# Fitting a nanobody to phosphoribosyl-AMP cyclohydrolase

The target is phosphoribosyl-AMP cyclohydrolase from Caulobacter sp., an enzyme of histidine biosynthesis.

Target sequence: MTVSSIFPPAADKTALERGAAIMPRFDANGLVAAIAQHADTGEILMFAWMNDEALKLTLDTGIAHYFSRSRNSLWKKGETSGQLQIVTELRIDCDQDAVLIKVRPQGDGGACHVGFRSCFYRVWENGALVEREA

Starting nanobody: DVQLVESGGGLVQAGGSLGLSCAASGTTIEYNFMGWYRQAPGKQREMVATSRYGRSPIYADSAKGRFTISRDNAKNTVYLQMNSLKPEDTAVYYCNYRAGLGDHDDIGYWGQGTQVTVSS

Modelled complex:
């Protein structure tokens, strides 16, 4: 469990599950899971990770920020590519270790650097991965 | 490092045509996302056209039917053919390349831009 200097730790299970305070339960690497969903279509666009700084910036700016495990750094989604994600709603799960953000993608409307609307663009079918947009 | 160099901008009368080029180095464009964006004075940068491997291009509504994005993989170059130009098309046009690193990172590379001016 990693202690955040930005968010309070959970006091007890009732506060965590039923309270009004955001008290994210960051994992051993200081991360919570993040799912981005298209605000208008409901399509699941991508799965990523947030540290405490990324979550705070997302809440404060209304623009999705993630933590890149491959670069070990904060990542403002779309800052350089033009694929910003404007947050219309943020939800947190019952034990506060995952967030769901509803976003309106900017640029070409895609979430994936290869140009698909969703990063979930391959389907397991007949023993192989096959590219198919939903 | 990836570098993108736009060319082909200039002054053109309304109703005219202009072809833009974007030469890429430090990467190959064949299997990668490439796009054209523009920024008019006092406005935010906006998408014009995007090209993806194996799929149809995407165009902004303002560009549909008038602009065509294409690529020449042998020359590592992306093109934007602009027809039936309007004064509202006046902008700096930027070439864009997107790269991904694990965790769905999207890193954008941009050229320096080429000015397109459409006179009435």

The site on the target consists mostly of loops. It includes basic Arg69, Arg71 and Lys77, polar Thr80, Ser81 and Gln83, acidic Asp108 and Glu133, and a partly hydrophobic stretch from His113 to Phe116.

All structures and binding outcomes here are computed predictions, and none comes from an experiment. Each mutant carries one substitution in the template, meaning the best design so far. Residues are numbered sequentially along each chain, without an antibody numbering scheme.

## 1. D106E

Problem: The binder's Asp106, in CDR3, forms a salt bridge with target Lys77 and hydrogen bonds with Trp75 and Ser81. D106E: keep or toss, binding-wise?

Solution: Toss; predicted binding worsens. The mutant has no reliable placement on the target. Since the charge is preserved, glutamate's extra length probably fits poorly in this version of the loop.

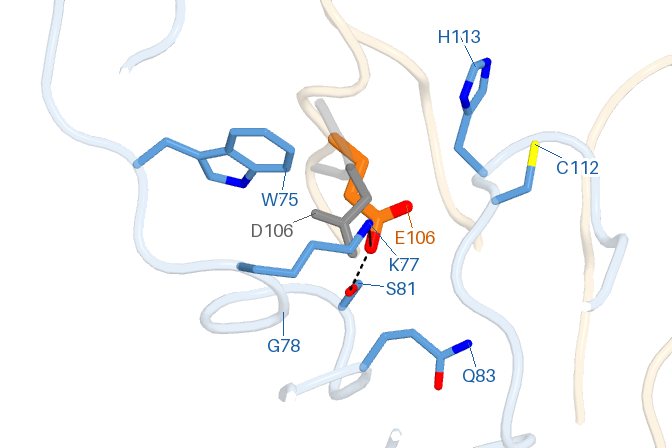
D106E, with the old side chain in gray, the new one in orange, and target residues including Trp75, Lys77 and Ser81 in blue. Only one of the repeated predictions is pictured each time, with dashes for its possible hydrogen bonds; the text counts only contacts that most of the models share.

## 2. N96D

Problem: Asn96, in the binder's CDR3, only grazes target Thr80 and Ser81. Tighter or looser binding after N96D?

Solution: Far looser, by prediction, so the template stands. No convincing complex emerges. Aspartate is close to asparagine in shape, which suggests that the added charge or the missing amide donor is responsible.

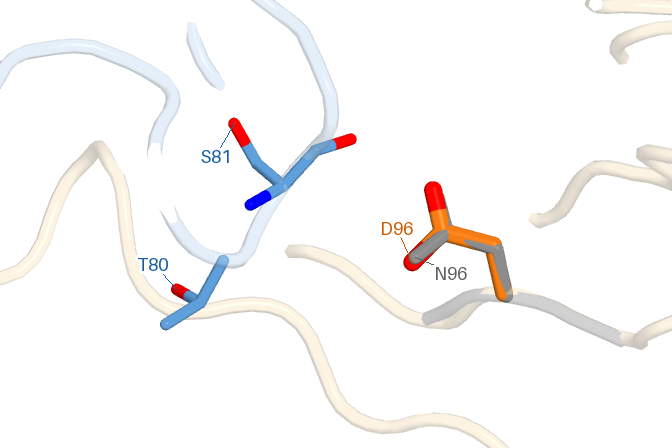
N96D laid onto the template's pose, beside target Thr80 and Ser81.

## 3. D106G

Problem: The binder's Asp106 still engages target Trp75, Lys77 and Ser81. If we introduce D106G, does binding go down?

Solution: Yes, predicted binding drops sharply, and Asp106 stays. The mutant's position is uncertain. Glycine has no side chain to make those bonds, and it may also leave CDR3 too flexible.

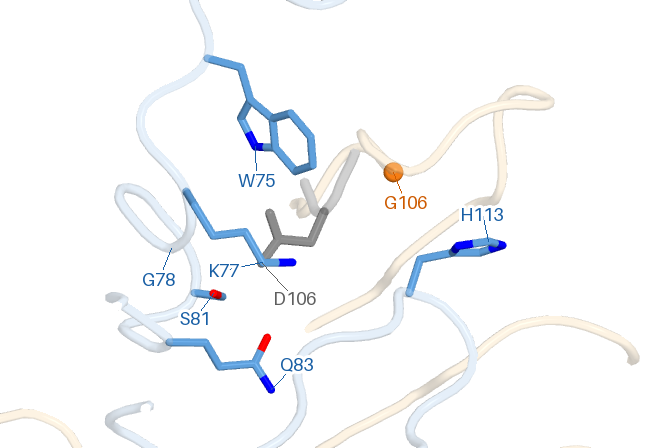
D106G with target Trp75, Lys77 and Ser81.

## 4. D103L

Problem: Asp103 in CDR3 pairs with target Arg69 and hydrogen-bonds to the backbone of Arg69 and Ser70. Could D103L give the binder a tighter hold?

Solution: No, the modelled hold is looser, and the template is unchanged. There is no dependable pose to inspect, but leucine's hydrocarbon is probably a poor partner for a positive charge and polar backbone groups.

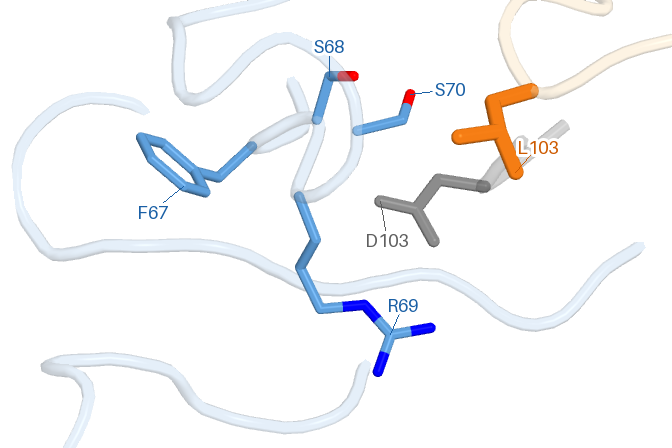
D103L overlaid on the template's pose, with target Ser68, Arg69 and Ser70.

## 5. N96P

Problem: The binder's Asn96 makes only marginal contact with target Thr80 and Ser81. Is N96P a gain-of-affinity substitution?

Solution: No, it greatly reduces predicted affinity and is dropped. The binder finds no clear placement. Such light contacts do not explain why both aspartate and proline fare badly; asparagine may help shape the base of CDR3.

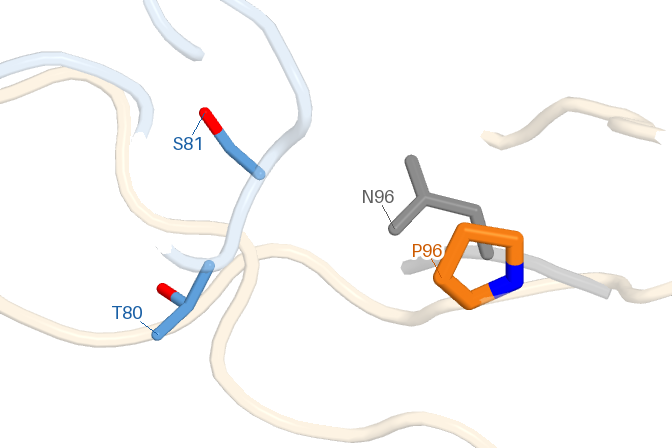
N96P superimposed on the template's pose, near target Thr80 and Ser81.

## 6. F33A

Problem: Phe33 in CDR1 rests against target Asp108, Val114 and Gly115. What would you expect if F33A were applied to the binder?

Solution: Expect much stronger binding, according to the prediction. This mutant becomes the template. Ala33 makes a backbone-to-backbone hydrogen bond with target His113. The binder's Tyr31 now meets target Val114, while its Tyr37 and Thr50 hydrogen-bond to target Gln83 and Asp108, respectively. Its Arg52 loses a bond to the backbone of target Gly115. The ring has plausibly been acting as a spacer, and removing it lets the surfaces settle together.

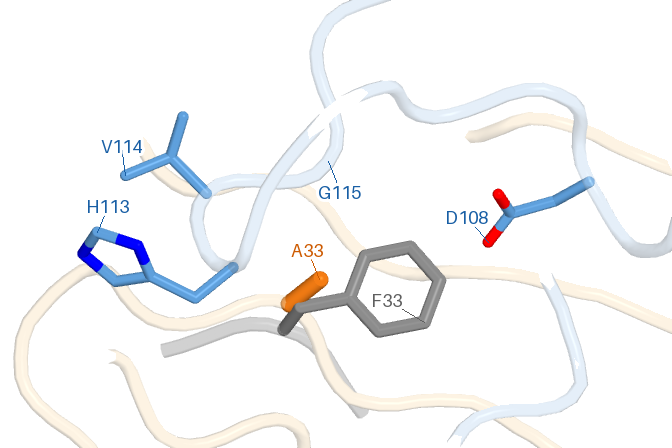
F33A with target Asp108, His113, Val114 and Gly115.

## 7. N32Y

Problem: Asn32 in CDR1 just brushes target His113. N32Y: keep or toss?

Solution: Toss; computed binding worsens. Tyr32 does lie against His113, and polar contacts appear elsewhere. However, the binder loses Ala33's backbone bond, Tyr31's contact with target Val114 and Arg52's with target Phe116. The added bulk probably disturbs the close fit of CDR1.

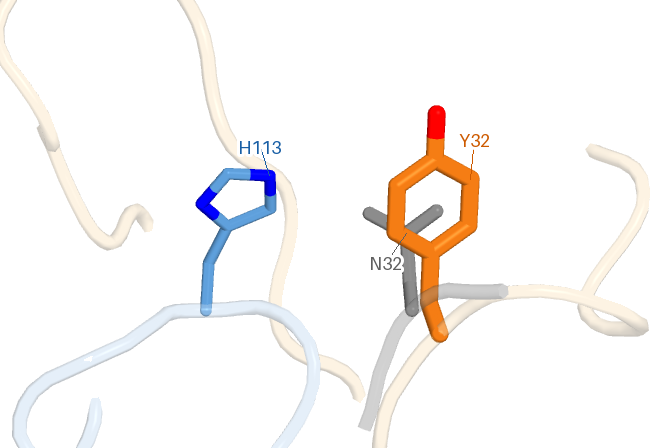
N32Y beside target His113.

## 8. R98E

Problem: Arg98 in CDR3 forms a salt bridge with target Asp108 and lies along Ser81, Gln83 and His113. Tighter or looser binding after R98E?

Solution: Much looser in the model, so Arg98 remains. The bound arrangement is unresolved, but reversing the charge likely turns attraction to Asp108 into repulsion.

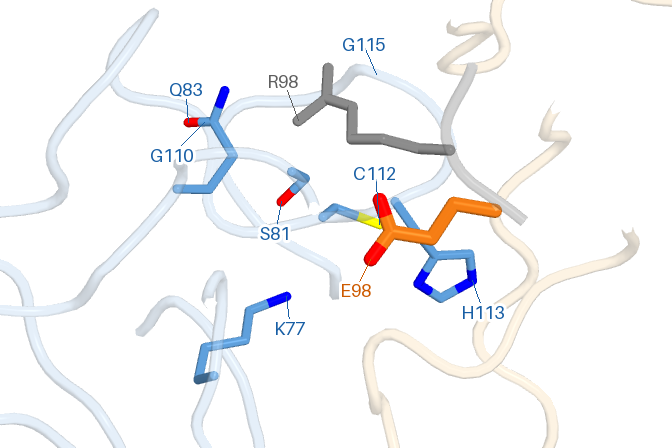
R98E with target Ser81, Gln83 and His113.

## 9. Y53I

Problem: Tyr53 in CDR2 scarcely reaches target Phe116. If we make Y53I, does binding go down?

Solution: Yes, it is predicted to drop, and Tyr53 stays. Ile53 only skims target Val114 and Phe116. The binder's Tyr31, Arg52 and Arg98 lose some packing, although its Arg55 and Arg98 gain polar contacts. The cost seems indirect, perhaps arising from a shift in neighbouring residues.

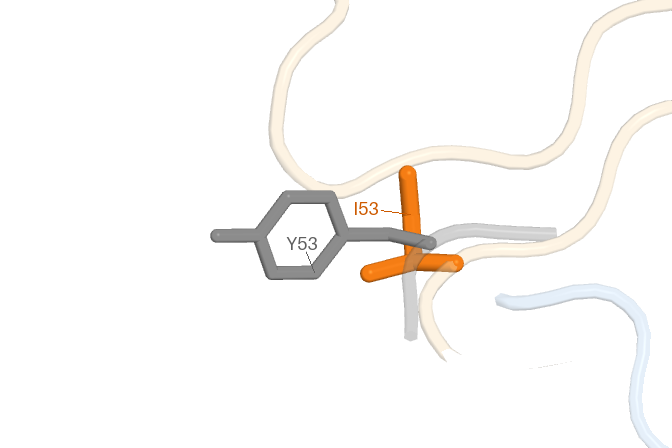
Y53I, with no target residue near enough to be drawn.

## 10. R55K

Problem: Arg55 in CDR2 leans on target Phe116. Could R55K give the binder a tighter hold?

Solution: No, the predicted hold stays similar, and the template is retained. Lys55 keeps the Phe116 contact and forms a salt bridge with target Glu133, while the binder's Arg52 loses touch with Phe116. The changes may cancel, or the new charge pair may be worth little.

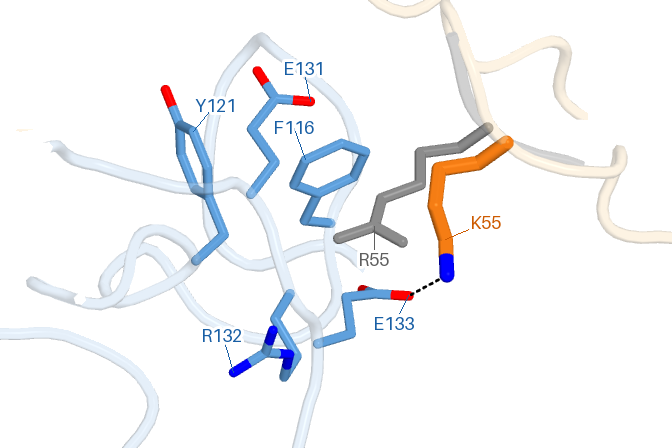
R55K near target Phe116 and Glu133.

## 11. R55I

Problem: The binder's Arg55 again starts out against target Phe116. Is R55I a gain-of-affinity substitution?

Solution: Yes, predicted affinity improves, and R55I joins F33A in the template. Ile55 also sits against Phe116, and the binder's Arg52 trades its own Phe116 contact for a renewed bond to the backbone of target Gly115. A compact hydrophobic side chain probably suits the aromatic ring better than charged arginine or lysine does.

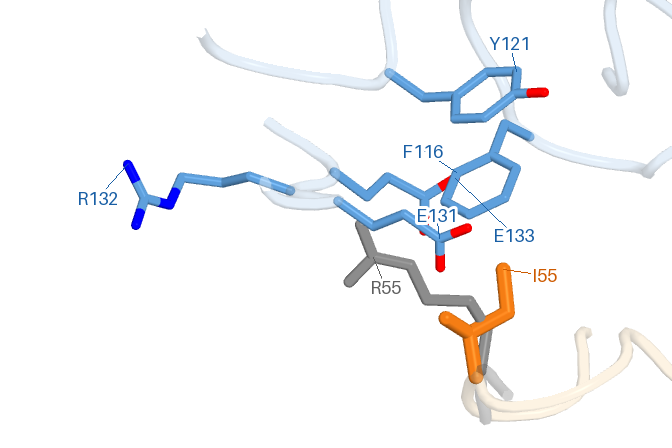
R55I near target Phe116, Tyr121 and Glu133.

## 12. R52H

Problem: Arg52 in CDR2 bonds to the backbone of target Gly115 and pairs with Glu133, but lies near the target's positive Arg117. What would you expect from R52H?

Solution: Expect far weaker binding, as computed, so Arg52 is kept. No trustworthy pose results. Histidine is shorter and mostly neutral, and losing arginine's bonds likely outweighs any relief from repulsion.

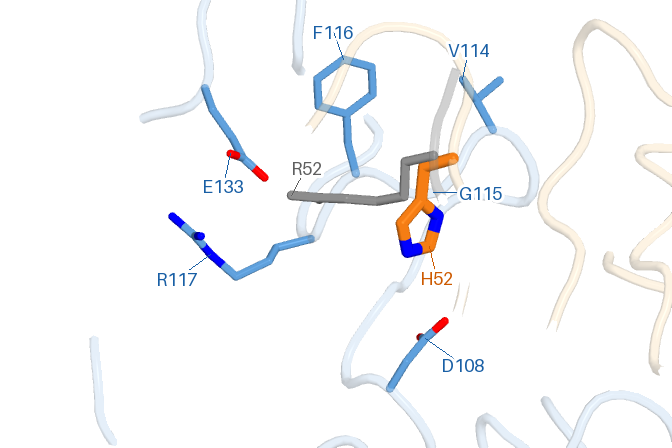
R52H with target Gly115, Arg117 and Glu133.

## 13. L101F

Problem: Leu101 in CDR3 touches target Arg71, and its backbone hydrogen-bonds to target Ser70. L101F: keep or toss, binding-wise?

Solution: Either. Predicted binding is about the same, and the template keeps leucine. Phe101 has no consistent contact with the target, which suggests that this position contributes little.

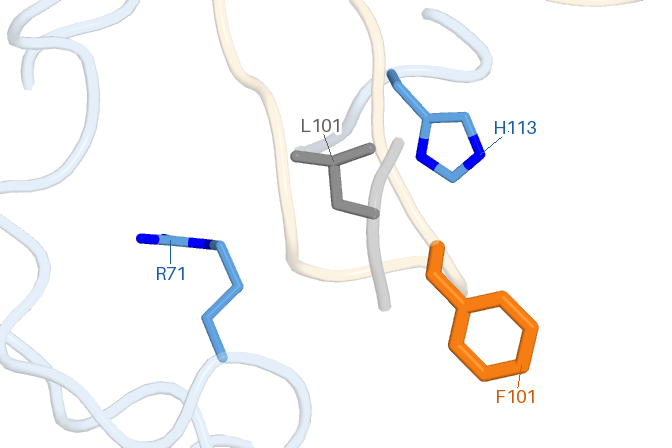
L101F with target Arg71 and His113.

## 14. R98N

Problem: The binder's Arg98 reaches across target Ser81, Gln83 and His113 and pairs with Asp108. Tighter or looser after R98N?

Solution: Far looser, the prediction says, so the substitution is discarded. Asn98 hydrogen-bonds to Gln83 and touches His113, but the salt bridge is gone. The binder's Tyr37, Thr50 and Leu101 also lose hydrogen bonds, though its Asp106 gains one. Together with R98E, this points to a need for arginine's positive charge, its reach, or both.

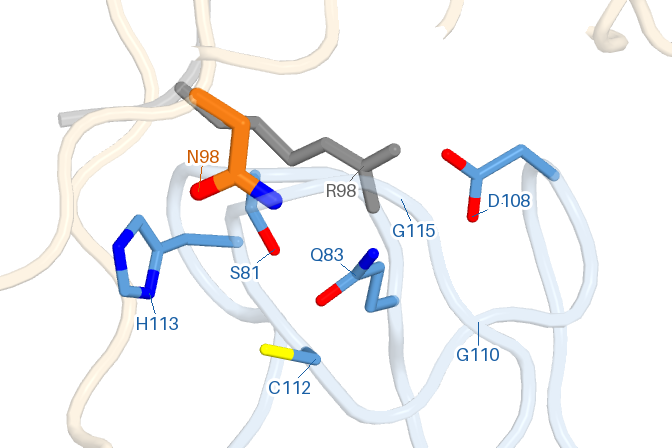
R98N with target Gln83, Asp108 and His113.

## 15. A33Y

Problem: The binder's Ala33 is bonded backbone to backbone with target His113. If we introduce A33Y, does binding go down?

Solution: Yes, modelled binding falls steeply, and alanine stays. The mutant cannot be placed with confidence. Both phenylalanine and tyrosine fare far worse than alanine here, supporting the idea that a ring prevents close approach.

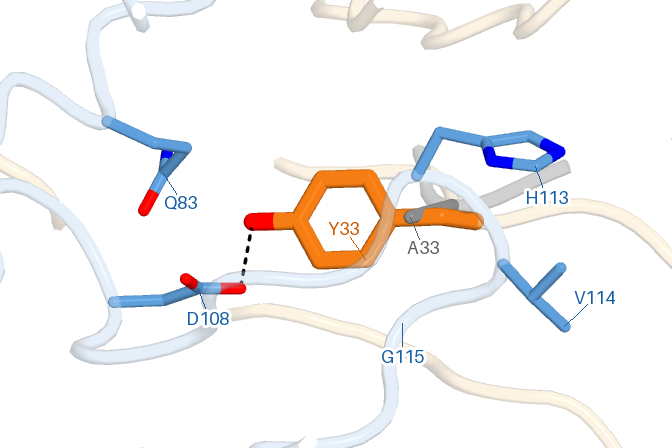
A33Y with target Asp108, His113 and Val114.

## 16. D105Q

Problem: Asp105 in CDR3 forms a salt bridge with target Arg71, and its backbone bonds to target His113. Could D105Q tighten the binder's hold?

Solution: Yes, the predicted hold is tighter, and D105Q enters the template. Gln105 gives up those bonds but hydrogen-bonds to Arg71 and nestles against both it and target Trp75. The binder's Arg98, Asp103 and His104 gain hydrogen bonds to target Cys112, Ser70 and Lys77, respectively, while its Leu101 and Asp106 each lose a contact. The longer, neutral side chain may let the whole loop sit better.

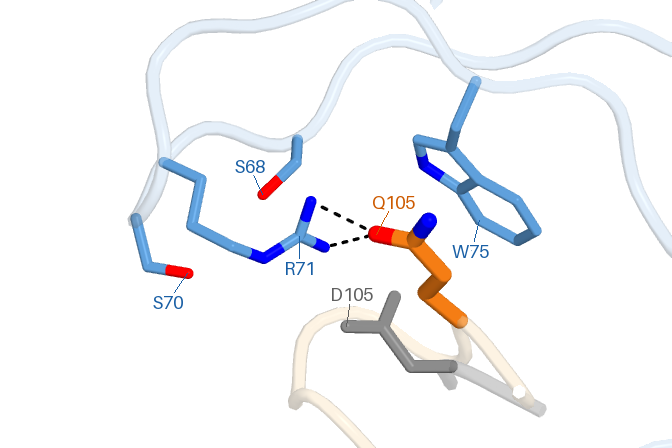
D105Q with target Ser68, Ser70, Arg71 and Trp75.

## 17. D106E

Problem: In the present template, the binder's Asp106 pairs with target Lys77 and hydrogen-bonds to Ser81. Is D106E a gain-of-affinity substitution here?

Solution: No, predicted affinity is essentially unchanged, and Asp106 stays. Glu106 keeps the Ser81 bond, loses the salt bridge, and reaches target Gln83 and the backbone of His113. The same substitution is harmful in mutant 1, so the intervening changes may have made room for it.

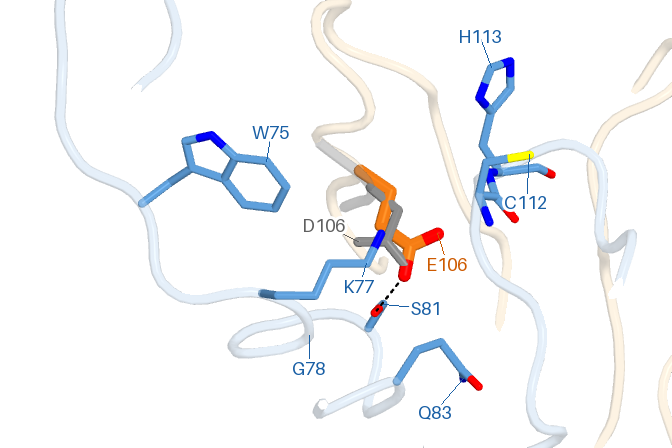
D106E with target Lys77, Ser81, Gln83 and His113.

## What this target wants from a binder

The best design carries F33A, R55I and D105Q. It is predicted to bind far better than the starting nanobody, with a confidently modelled interface.

Final sequence: DVQLVESGGGLVQAGGSLGLSCAASGTTIEYNAMGWYRQAPGKQREMVATSRYGISPIYADSAKGRFTISRDNAKNTVYLQMNSLKPEDTAVYYCNYRAGLGDHQDIGYWGQGTQVTVSS

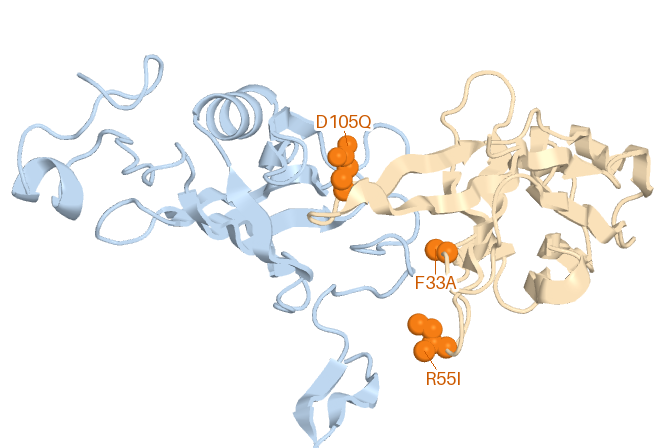
The whole final complex, with the target in pale blue, the binder in pale orange, and side chains that differ from the start as orange spheres.

The predictions favor arginine at binder positions 52 and 98, reaching target Glu133 and Asp108. They also favor aspartate at 103, facing target Arg69, and an acid at 106, near target Lys77 and Ser81. Aspartate is the safer choice at 106, since glutamate matches it only in the later template.

Elsewhere, fit appears to matter more than charge. The preferred binder residues are a small alanine at 33 against the backbone of target His113, a hydrophobic isoleucine at 55 against Phe116, and a neutral, polar glutamine at 105 against Arg71 and Trp75. Binder position 101 accepts either leucine or phenylalanine.

The predictions argue against aromatic bulk at binder positions 32 and 33, shorter replacements for Arg52 or Arg98, and removal of the acids at 103 and 106. They also favor leaving the binder's Tyr53 and Asn96 in place, even though both hardly meet the target.